The target is a DivIVA domain-containing protein from Bifidobacterium bifidum, possibly a single domain of the full protein. The binding site is mostly helical, with some adjoining loops. It offers acidic residues (D12, E13, D34, D45, E49), hydrophobic ones (L11, L37, L39, F42, L51) and the positively charged R38.

Target sequence: MMTDMITSIQLDETPLRQSPQTKPGDRYRQQDVDTLLRLASFSLDHPNEKLALTAREIRTWGIPTTIYGYDKDEIDDLLDRIATTLEQLQSNGEETEAGR

The binder is a nanobody of 123 residues, with three binding loops, CDR1 to CDR3.

Starting sequence: QVQLQESGGGLVQAGDSLRLSCAASGRRIWNYDMGWFRQAPGKEREFVAASSLINTYGDSVKGRFTISRNNAKNTVYLQMNSLKPEDTAVYYCVAARFDPRIPRTEAEQYDYWGQGTQVTVSS

Modelled complex:
């Protein structure tokens, strides 16, 4: 069975390795990804807290690229799974915040 | 489970600088609030610094100490400048799972503690 859901524990256990870029823009800067993932992990555990991120915020988060960092495709896939999970966890009272 | 091991302590003169390191194992620290506490003989444990969304510092060290981390190396650092005899203490590295609701300035807010490293500052 396929699932798009991810828990904060599964996120915590996801191996993320830095490597050199293979083409311009295909690596994300570590510290910016780490910051976003910490907030995302908190949001998965506490989806109704004021500090929790929405799926829209995750999908529009600008992450600087770099020559040595996390693989962009791996991070984009991970963030999409998190965003999809947050949509489901937040759906009972959902309103997408305009302009955020 | 997180294990923390401090290093870099020693005997220095007032005015010197010293850098402490804390190697973490068992879990990656990217999703942890990390920090430093210290305890001088006969005194309670004192908050020194925390690395969370932002870095925070105890009043007695603000401007002189800097916490930093390298998540890829699973290591936290405490750069201590302009050391004073009052900074003499055992320094402990501490960790707890990231939670932006918790200010991380109290010892009870951390689940994992290192063994400590002695810093002695002579006048």

Every structure and outcome here is computed, and none is measured. Numbering runs sequentially along each chain rather than following an antibody scheme. Mutations are always in the nanobody, and each variant is built on and compared with the incumbent, the best design so far.

What does I54->R/T56->Y do? Both positions are in CDR2, and neither original residue keeps steady contact with the target.

Result: Predicted binding is essentially unchanged, and the starting design stays. The new side chains make no lasting contact either, which probably explains the indifference, although nanobody N31 loses a hydrogen bond to target S41.

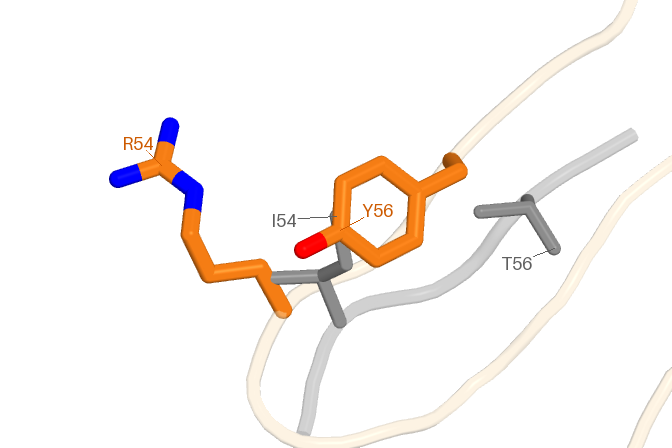
I54->R/T56->Y, with no target residue near enough to draw; close-ups show old side chains in gray, new ones in orange and target residues in blue. These views use one predicted model apiece and draw its polar contacts as dashes; the discussion ignores those that don't recur across predictions.

How does W30->N/N31->H fare in CDR1? W30 lies against target L11, D12, L37 and R38, and its backbone hydrogen-bonds to R38. N31 hydrogen-bonds to target D12 and S41.

Result: Predicted binding is sharply reduced. N30 keeps only the backbone bond, while H31 holds target D12 but not S41. Asparagine is probably too small to cover the surface that tryptophan buried, though either mutation could contribute.

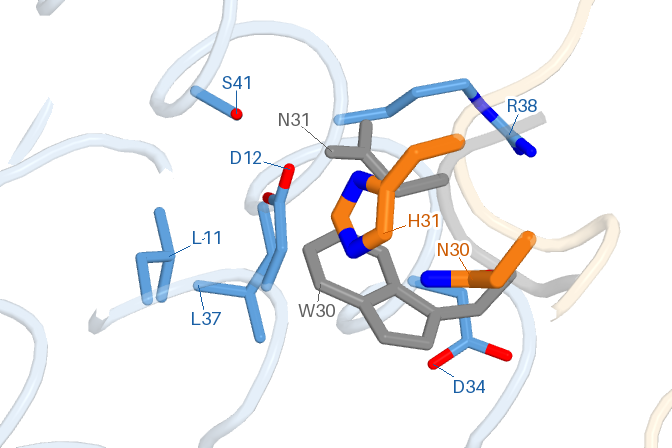
W30->N/N31->H beside target L11, D12, L37, R38 and S41.

What about R97->H/F98->L in CDR3? R97 forms salt bridges with target D12 and D45 and a hydrogen bond to S41. F98 rests on target R38, L39 and F42.

Result: The variant has greatly reduced predicted binding and no reliable docked structure. Histidine is shorter than arginine and mostly neutral, so it is unlikely to bridge two acids, and leucine offers less surface than phenylalanine.

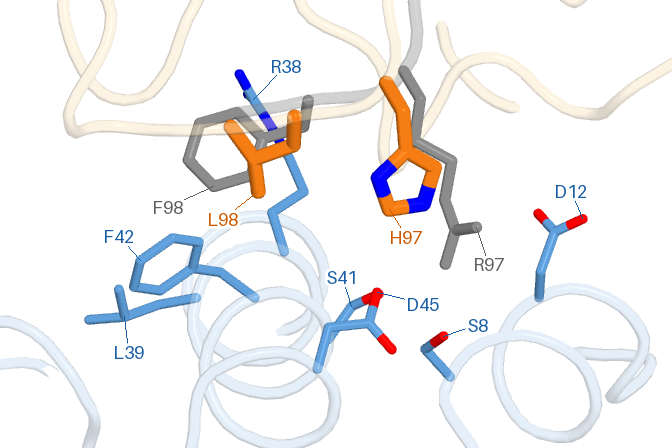
R97->H/F98->L with target D12, R38, L39, S41, F42 and D45.

What follows from S52->A/L53->Y/P100->A? In CDR2, S52 grazes target R38 and L53 touches L39. In CDR3, P100 sits against target F42 and L51.

Result: Predicted binding is reduced. A52 and Y53 keep their predecessors' contacts, but A100 no longer reaches target L51. Nanobody R101 gains packing against target E49, while N31 loses its bond to S41. Removing proline's ring may cost both hydrophobic contact and loop rigidity.

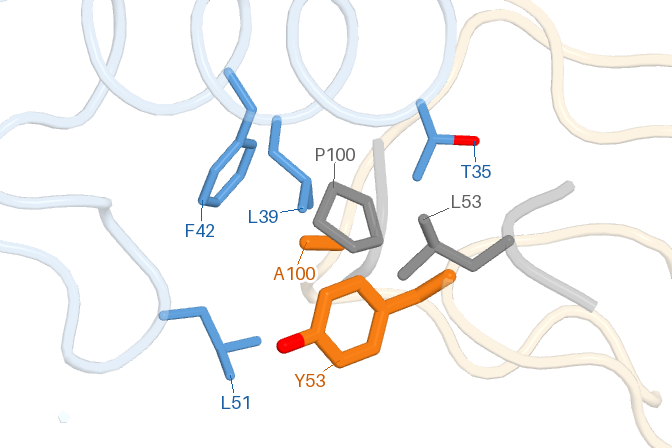
L53->Y and P100->A near target T35, L39, F42 and L51.

What happens with W30->R/F98->W? These replace the CDR1 tryptophan on target L11, D12, L37 and R38, and the CDR3 phenylalanine on target R38, L39 and F42.

Result: Predicted binding is improved, and this variant becomes the incumbent. R30 hydrogen-bonds to the backbone of target L11, D12 and T14, lies along L16 and D34, and keeps the backbone bond to R38. W98 covers target R38 and L39. Nanobody R28 shifts from target D12 to E13, while L53 leaves target L39 and N71 loses its bond to D34. Arginine's long reach and multiple hydrogen-bond donors plausibly suit the exposed backbone here, but W98 may share the credit.

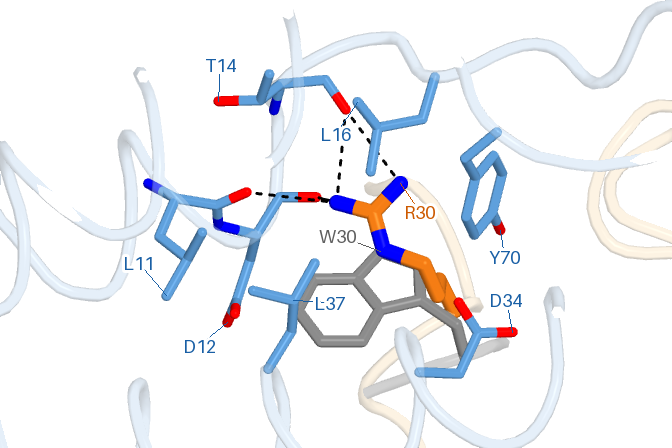
W30->R among target L11, D12, T14, L16 and D34.

Where does R28->P/N31->D/S52->G lead? R28 in CDR1 hydrogen-bonds with target E13 and lies against E13 and P15. N31 bonds to target D12 and S41, and S52 grazes R38.

Result: Predicted binding is heavily reduced, and the complex cannot be modelled with confidence. Proline has no hydrogen-bond donor, and D31 would put a negative charge beside target D12. Either could be costly.

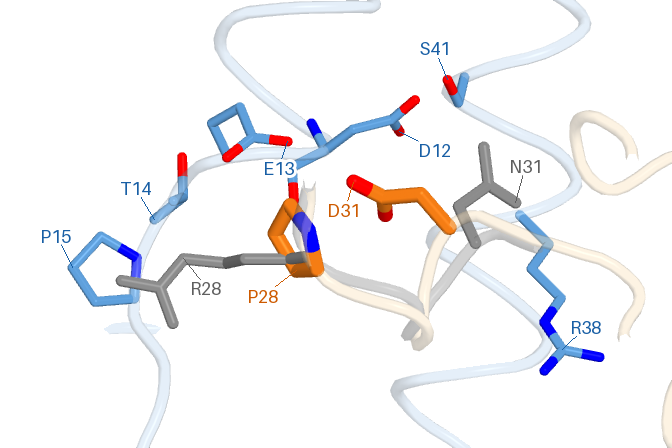
R28->P and N31->D, overlaid on the incumbent's pose, with target D12, E13, P15 and S41.

How does the design respond to Y32->N/L53->R/R97->P? Y32 in CDR1 brushes target R38, L53 now rests on target T35 and R38, and R97 bridges target D12 and D45.

Result: No dependable pose emerges, and predicted binding is much reduced. Proline cannot form those salt bridges, and R53 would probably face the like charge of target R38.

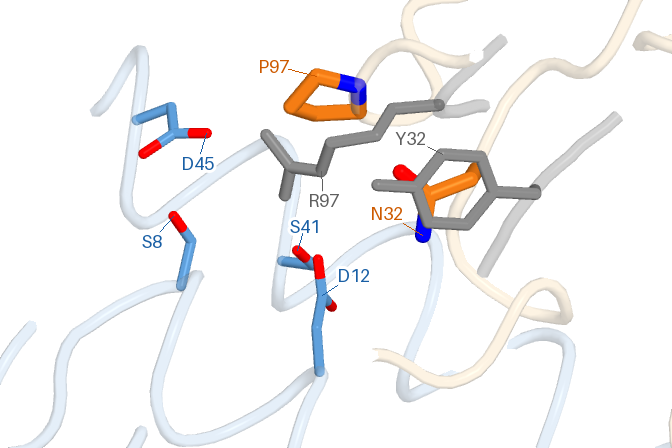
Y32->N and R97->P with target S8, D12, S41 and D45.

What comes of R28->Y/N31->R? R28 holds target E13 and P15, while N31 bonds to target D12 and S41.

Result: Predicted binding is sharply reduced. Y28 touches target E13 without hydrogen-bonding to it. R31 gains salt bridges to target D12 and D45 and bonds to S41, but nanobody R97 loses its own S41 bond. Two arginines may be competing for one acidic patch, and the lost R28 bonds may matter too. Extra salt bridges do not guarantee a better design.

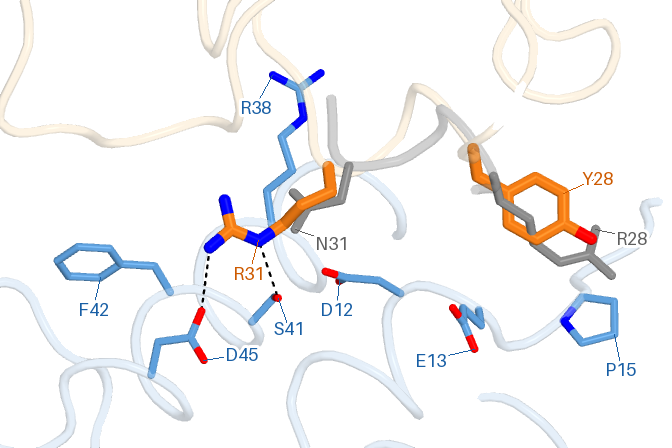
R28->Y/N31->R with target D12, E13, P15, S41 and D45.

What is the effect of Y32->L/L53->D? Y32 only skims target R38, whereas L53 sits against T35 and R38.

Result: A large reduction in predicted binding comes with an uncertain pose. Aspartate might seem a good partner for target R38, but this spot may need leucine's nonpolar surface instead. Y32 could also be supporting the shape of CDR1.

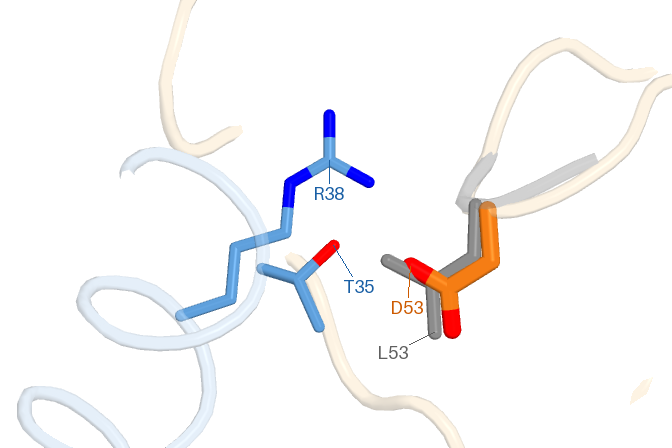
L53->D, overlaid on the incumbent's pose, beside target T35 and R38.

How does R30->W/R97->S/D99->N turn out? R30 bonds to the target backbone at L11, D12 and T14, R97 pairs with target D12 and D45, and D99 in CDR3 touches target F42.

Result: Predicted binding is greatly reduced, with no convincing placement on the target. Tryptophan was workable at position 30 in the starting design, so suspicion falls more on S97, which is short and uncharged.

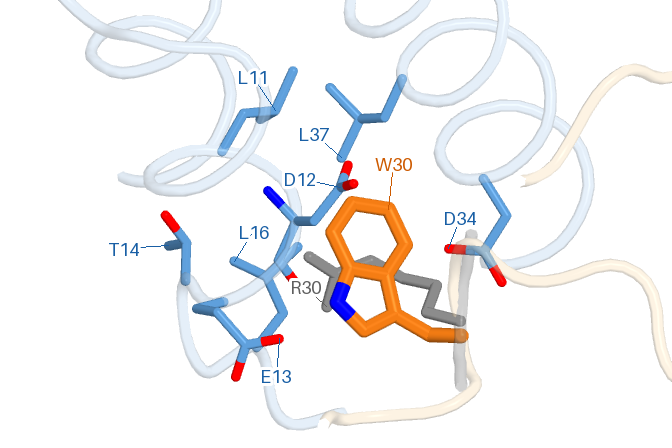
R30->W, overlaid on the incumbent's pose, with target L11, D12, T14, L16 and L37.

And R27->K/R97->Y/D99->F? R27 in CDR1 lightly touches target E13, R97 spans target D12 and D45, and D99 leans on target F42.

Result: The pose is unresolved and predicted binding is strongly reduced. Tyrosine has bulk but no positive charge to offer the two acids. This fits the other replacements of R97, although none was tested alone.

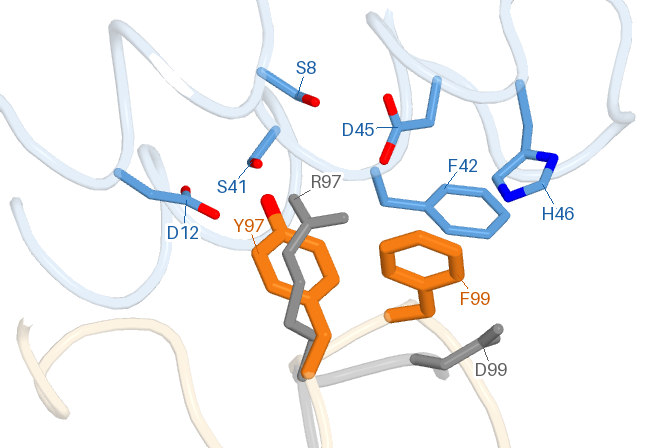
R97->Y and D99->F, overlaid on the incumbent's pose, with target D12, S41, F42 and D45.

What does Y32->D/S52->Q bring? Both original residues make only glancing contact with target R38.

Result: Predicted binding is reduced by a wide margin, and no pose can be trusted. Such light contacts do not explain the loss. The mutations may disturb the loops around target R38.

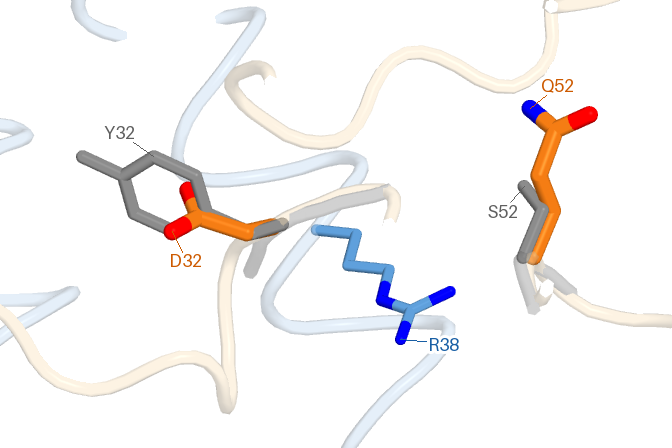
Y32->D/S52->Q, overlaid on the incumbent's pose, next to target R38.

What about P103->I/E106->S? Both residues belong to CDR3, and neither has a steady partner on the target.

Result: Predicted binding is improved, and both mutations are carried forward. I103 and S106 also stay off the target, so contacts do not account for the gain. A change in loop shape, or one less negative charge near an acidic target, might help.

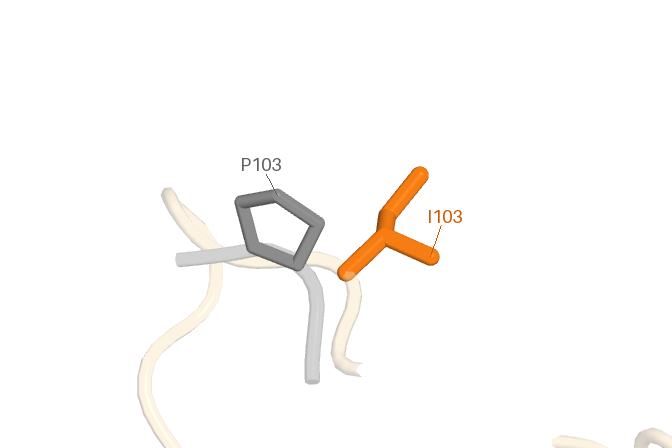
P103->I, with no target residue close enough to show.

How does R28->F/S52->H/P100->E perform? R28 engages target E13 and P15, S52 brushes R38, and P100 rests on target F42 and L51.

Result: With no credible docked structure, predicted binding is much reduced. The phenylalanine side chain cannot hydrogen-bond as arginine does, and glutamate would bring a charge onto a hydrophobic patch.

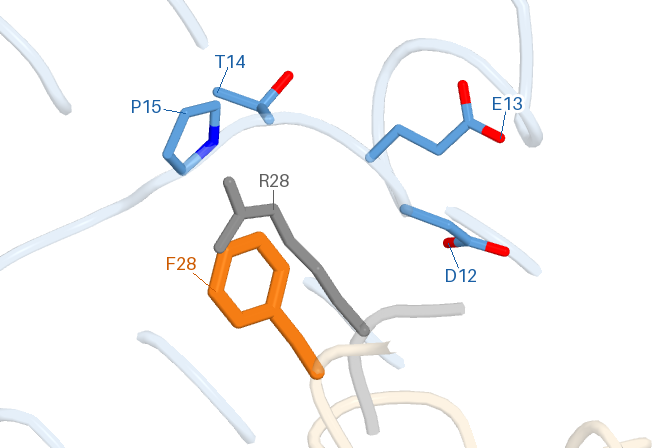
R28->F beside target D12, E13, T14 and P15.

What happens on making R30->H/P100->V? R30 reaches the backbone of target L11, D12 and T14, and P100 covers target F42 and L51.

Result: Predicted binding is sharply reduced, and the pose is uncertain. Histidine probably offers neither arginine's reach nor tryptophan's broad surface. Valine is hydrophobic, but does not constrain a loop as proline does.

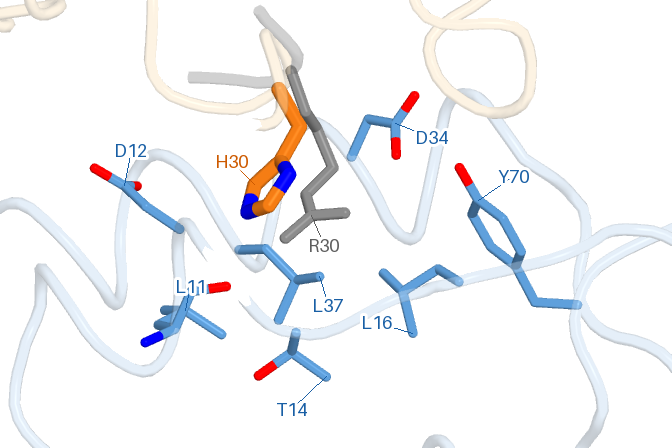
R30->H among target L11, D12, T14, L16 and D34.

Where does I54->G/T56->K/A96->G leave the design? I54 and T56 in CDR2 and A96 in CDR3 all lack steady target contacts.

Result: Improved predicted binding makes this the new incumbent. The new residues remain out of contact, but their neighbors adjust. The backbone of nanobody S52 bonds to target R38, D99 settles against target F42, and R101 bonds to target H46, while nanobody D33 loses a salt bridge to R38. The glycines may let the loops fit more closely, though no mutation is isolated.

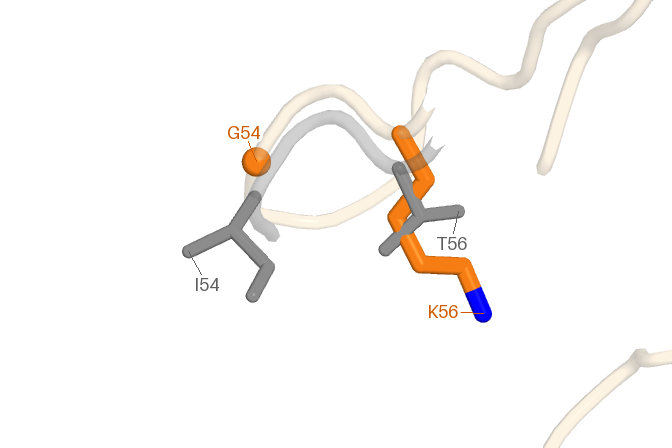
I54->G and T56->K, with no target residue within drawing range.

What does R28->K/R30->H/D99->E do? R28 and R30 hydrogen-bond along the target backbone between L11 and T14, and D99 touches target F42.

Result: Predicted binding is greatly reduced, with no reliable pose. Lysine keeps the charge but lacks arginine's flat, multiply bonding tip. H30 also appeared in an earlier large loss, so it may be responsible.

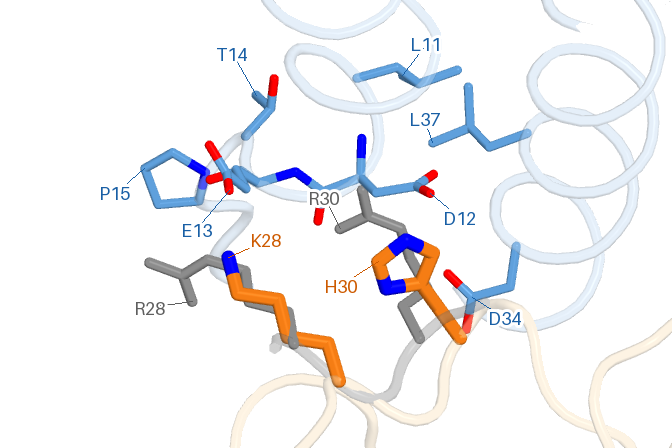
R28->K and R30->H with target L11, D12, E13, T14 and P15.

How does R27->S/L53->I fare? R27 grazes target E13, and L53 lies against target T35 and R38.

Result: The reduction in predicted binding is large. S27 still grazes target E13, but I53 loses T35, and nanobody Y32 loses a backbone bond to target R38. Isoleucine branches closer to the backbone and may fit less well, and losing R27's charge could weaken attraction to the acidic surface.

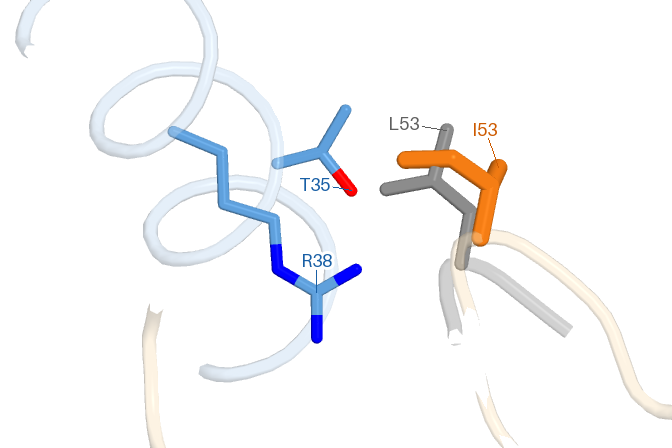
L53->I beside target T35 and R38.

The best design overall carries W30->R/I54->G/T56->K/A96->G/F98->W/P103->I/E106->S. Its predicted binding is greatly improved over the start, and its interface is modelled with confidence.

Final sequence: QVQLQESGGGLVQAGDSLRLSCAASGRRIRNYDMGWFRQAPGKEREFVAASSLGNKYGDSVKGRFTISRNNAKNTVYLQMNSLKPEDTAVYYCVAGRWDPRIIRTSAEQYDYWGQGTQVTVSS

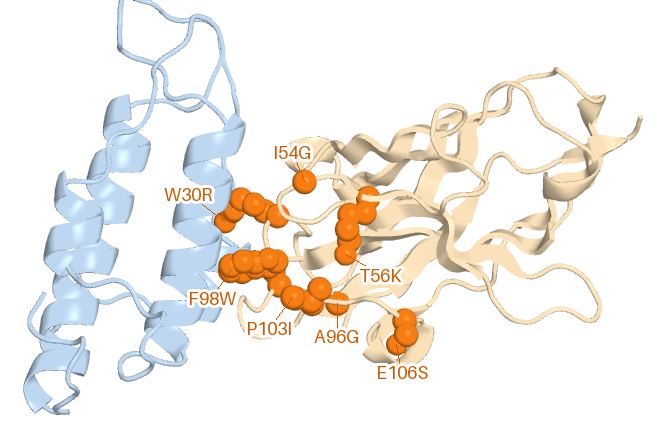
The final complex, with the target in pale blue, the nanobody in pale orange and mutated side chains as orange spheres.

For this target, the predictions favor arginines facing the acidic side of the site. Nanobody R28 and R30 hydrogen-bond to the target backbone from L11 to T14, R97 bridges target D12 and D45, and R101 pairs with target E49 and H46. Between them, the small, neutral N31 bonds to target D12 and S41.

The rest of the site appears to want close packing: nanobody L53 on target T35 and R38, an aromatic residue at position 98 on target R38 and L39, and P100 on target F42 and L51. The backbones of nanobody residues 30, 32 and 52 also hold target R38.

The predictions argue against removing the charge at position 97, replacing R28, putting a shorter side chain at 30 or a charged one at 31, and altering Y32, S52, L53 or P100. Because mutations always came in groups, these are patterns rather than single-residue verdicts. They also favor exploring loop positions that never touch the target, where two of the three gains arose.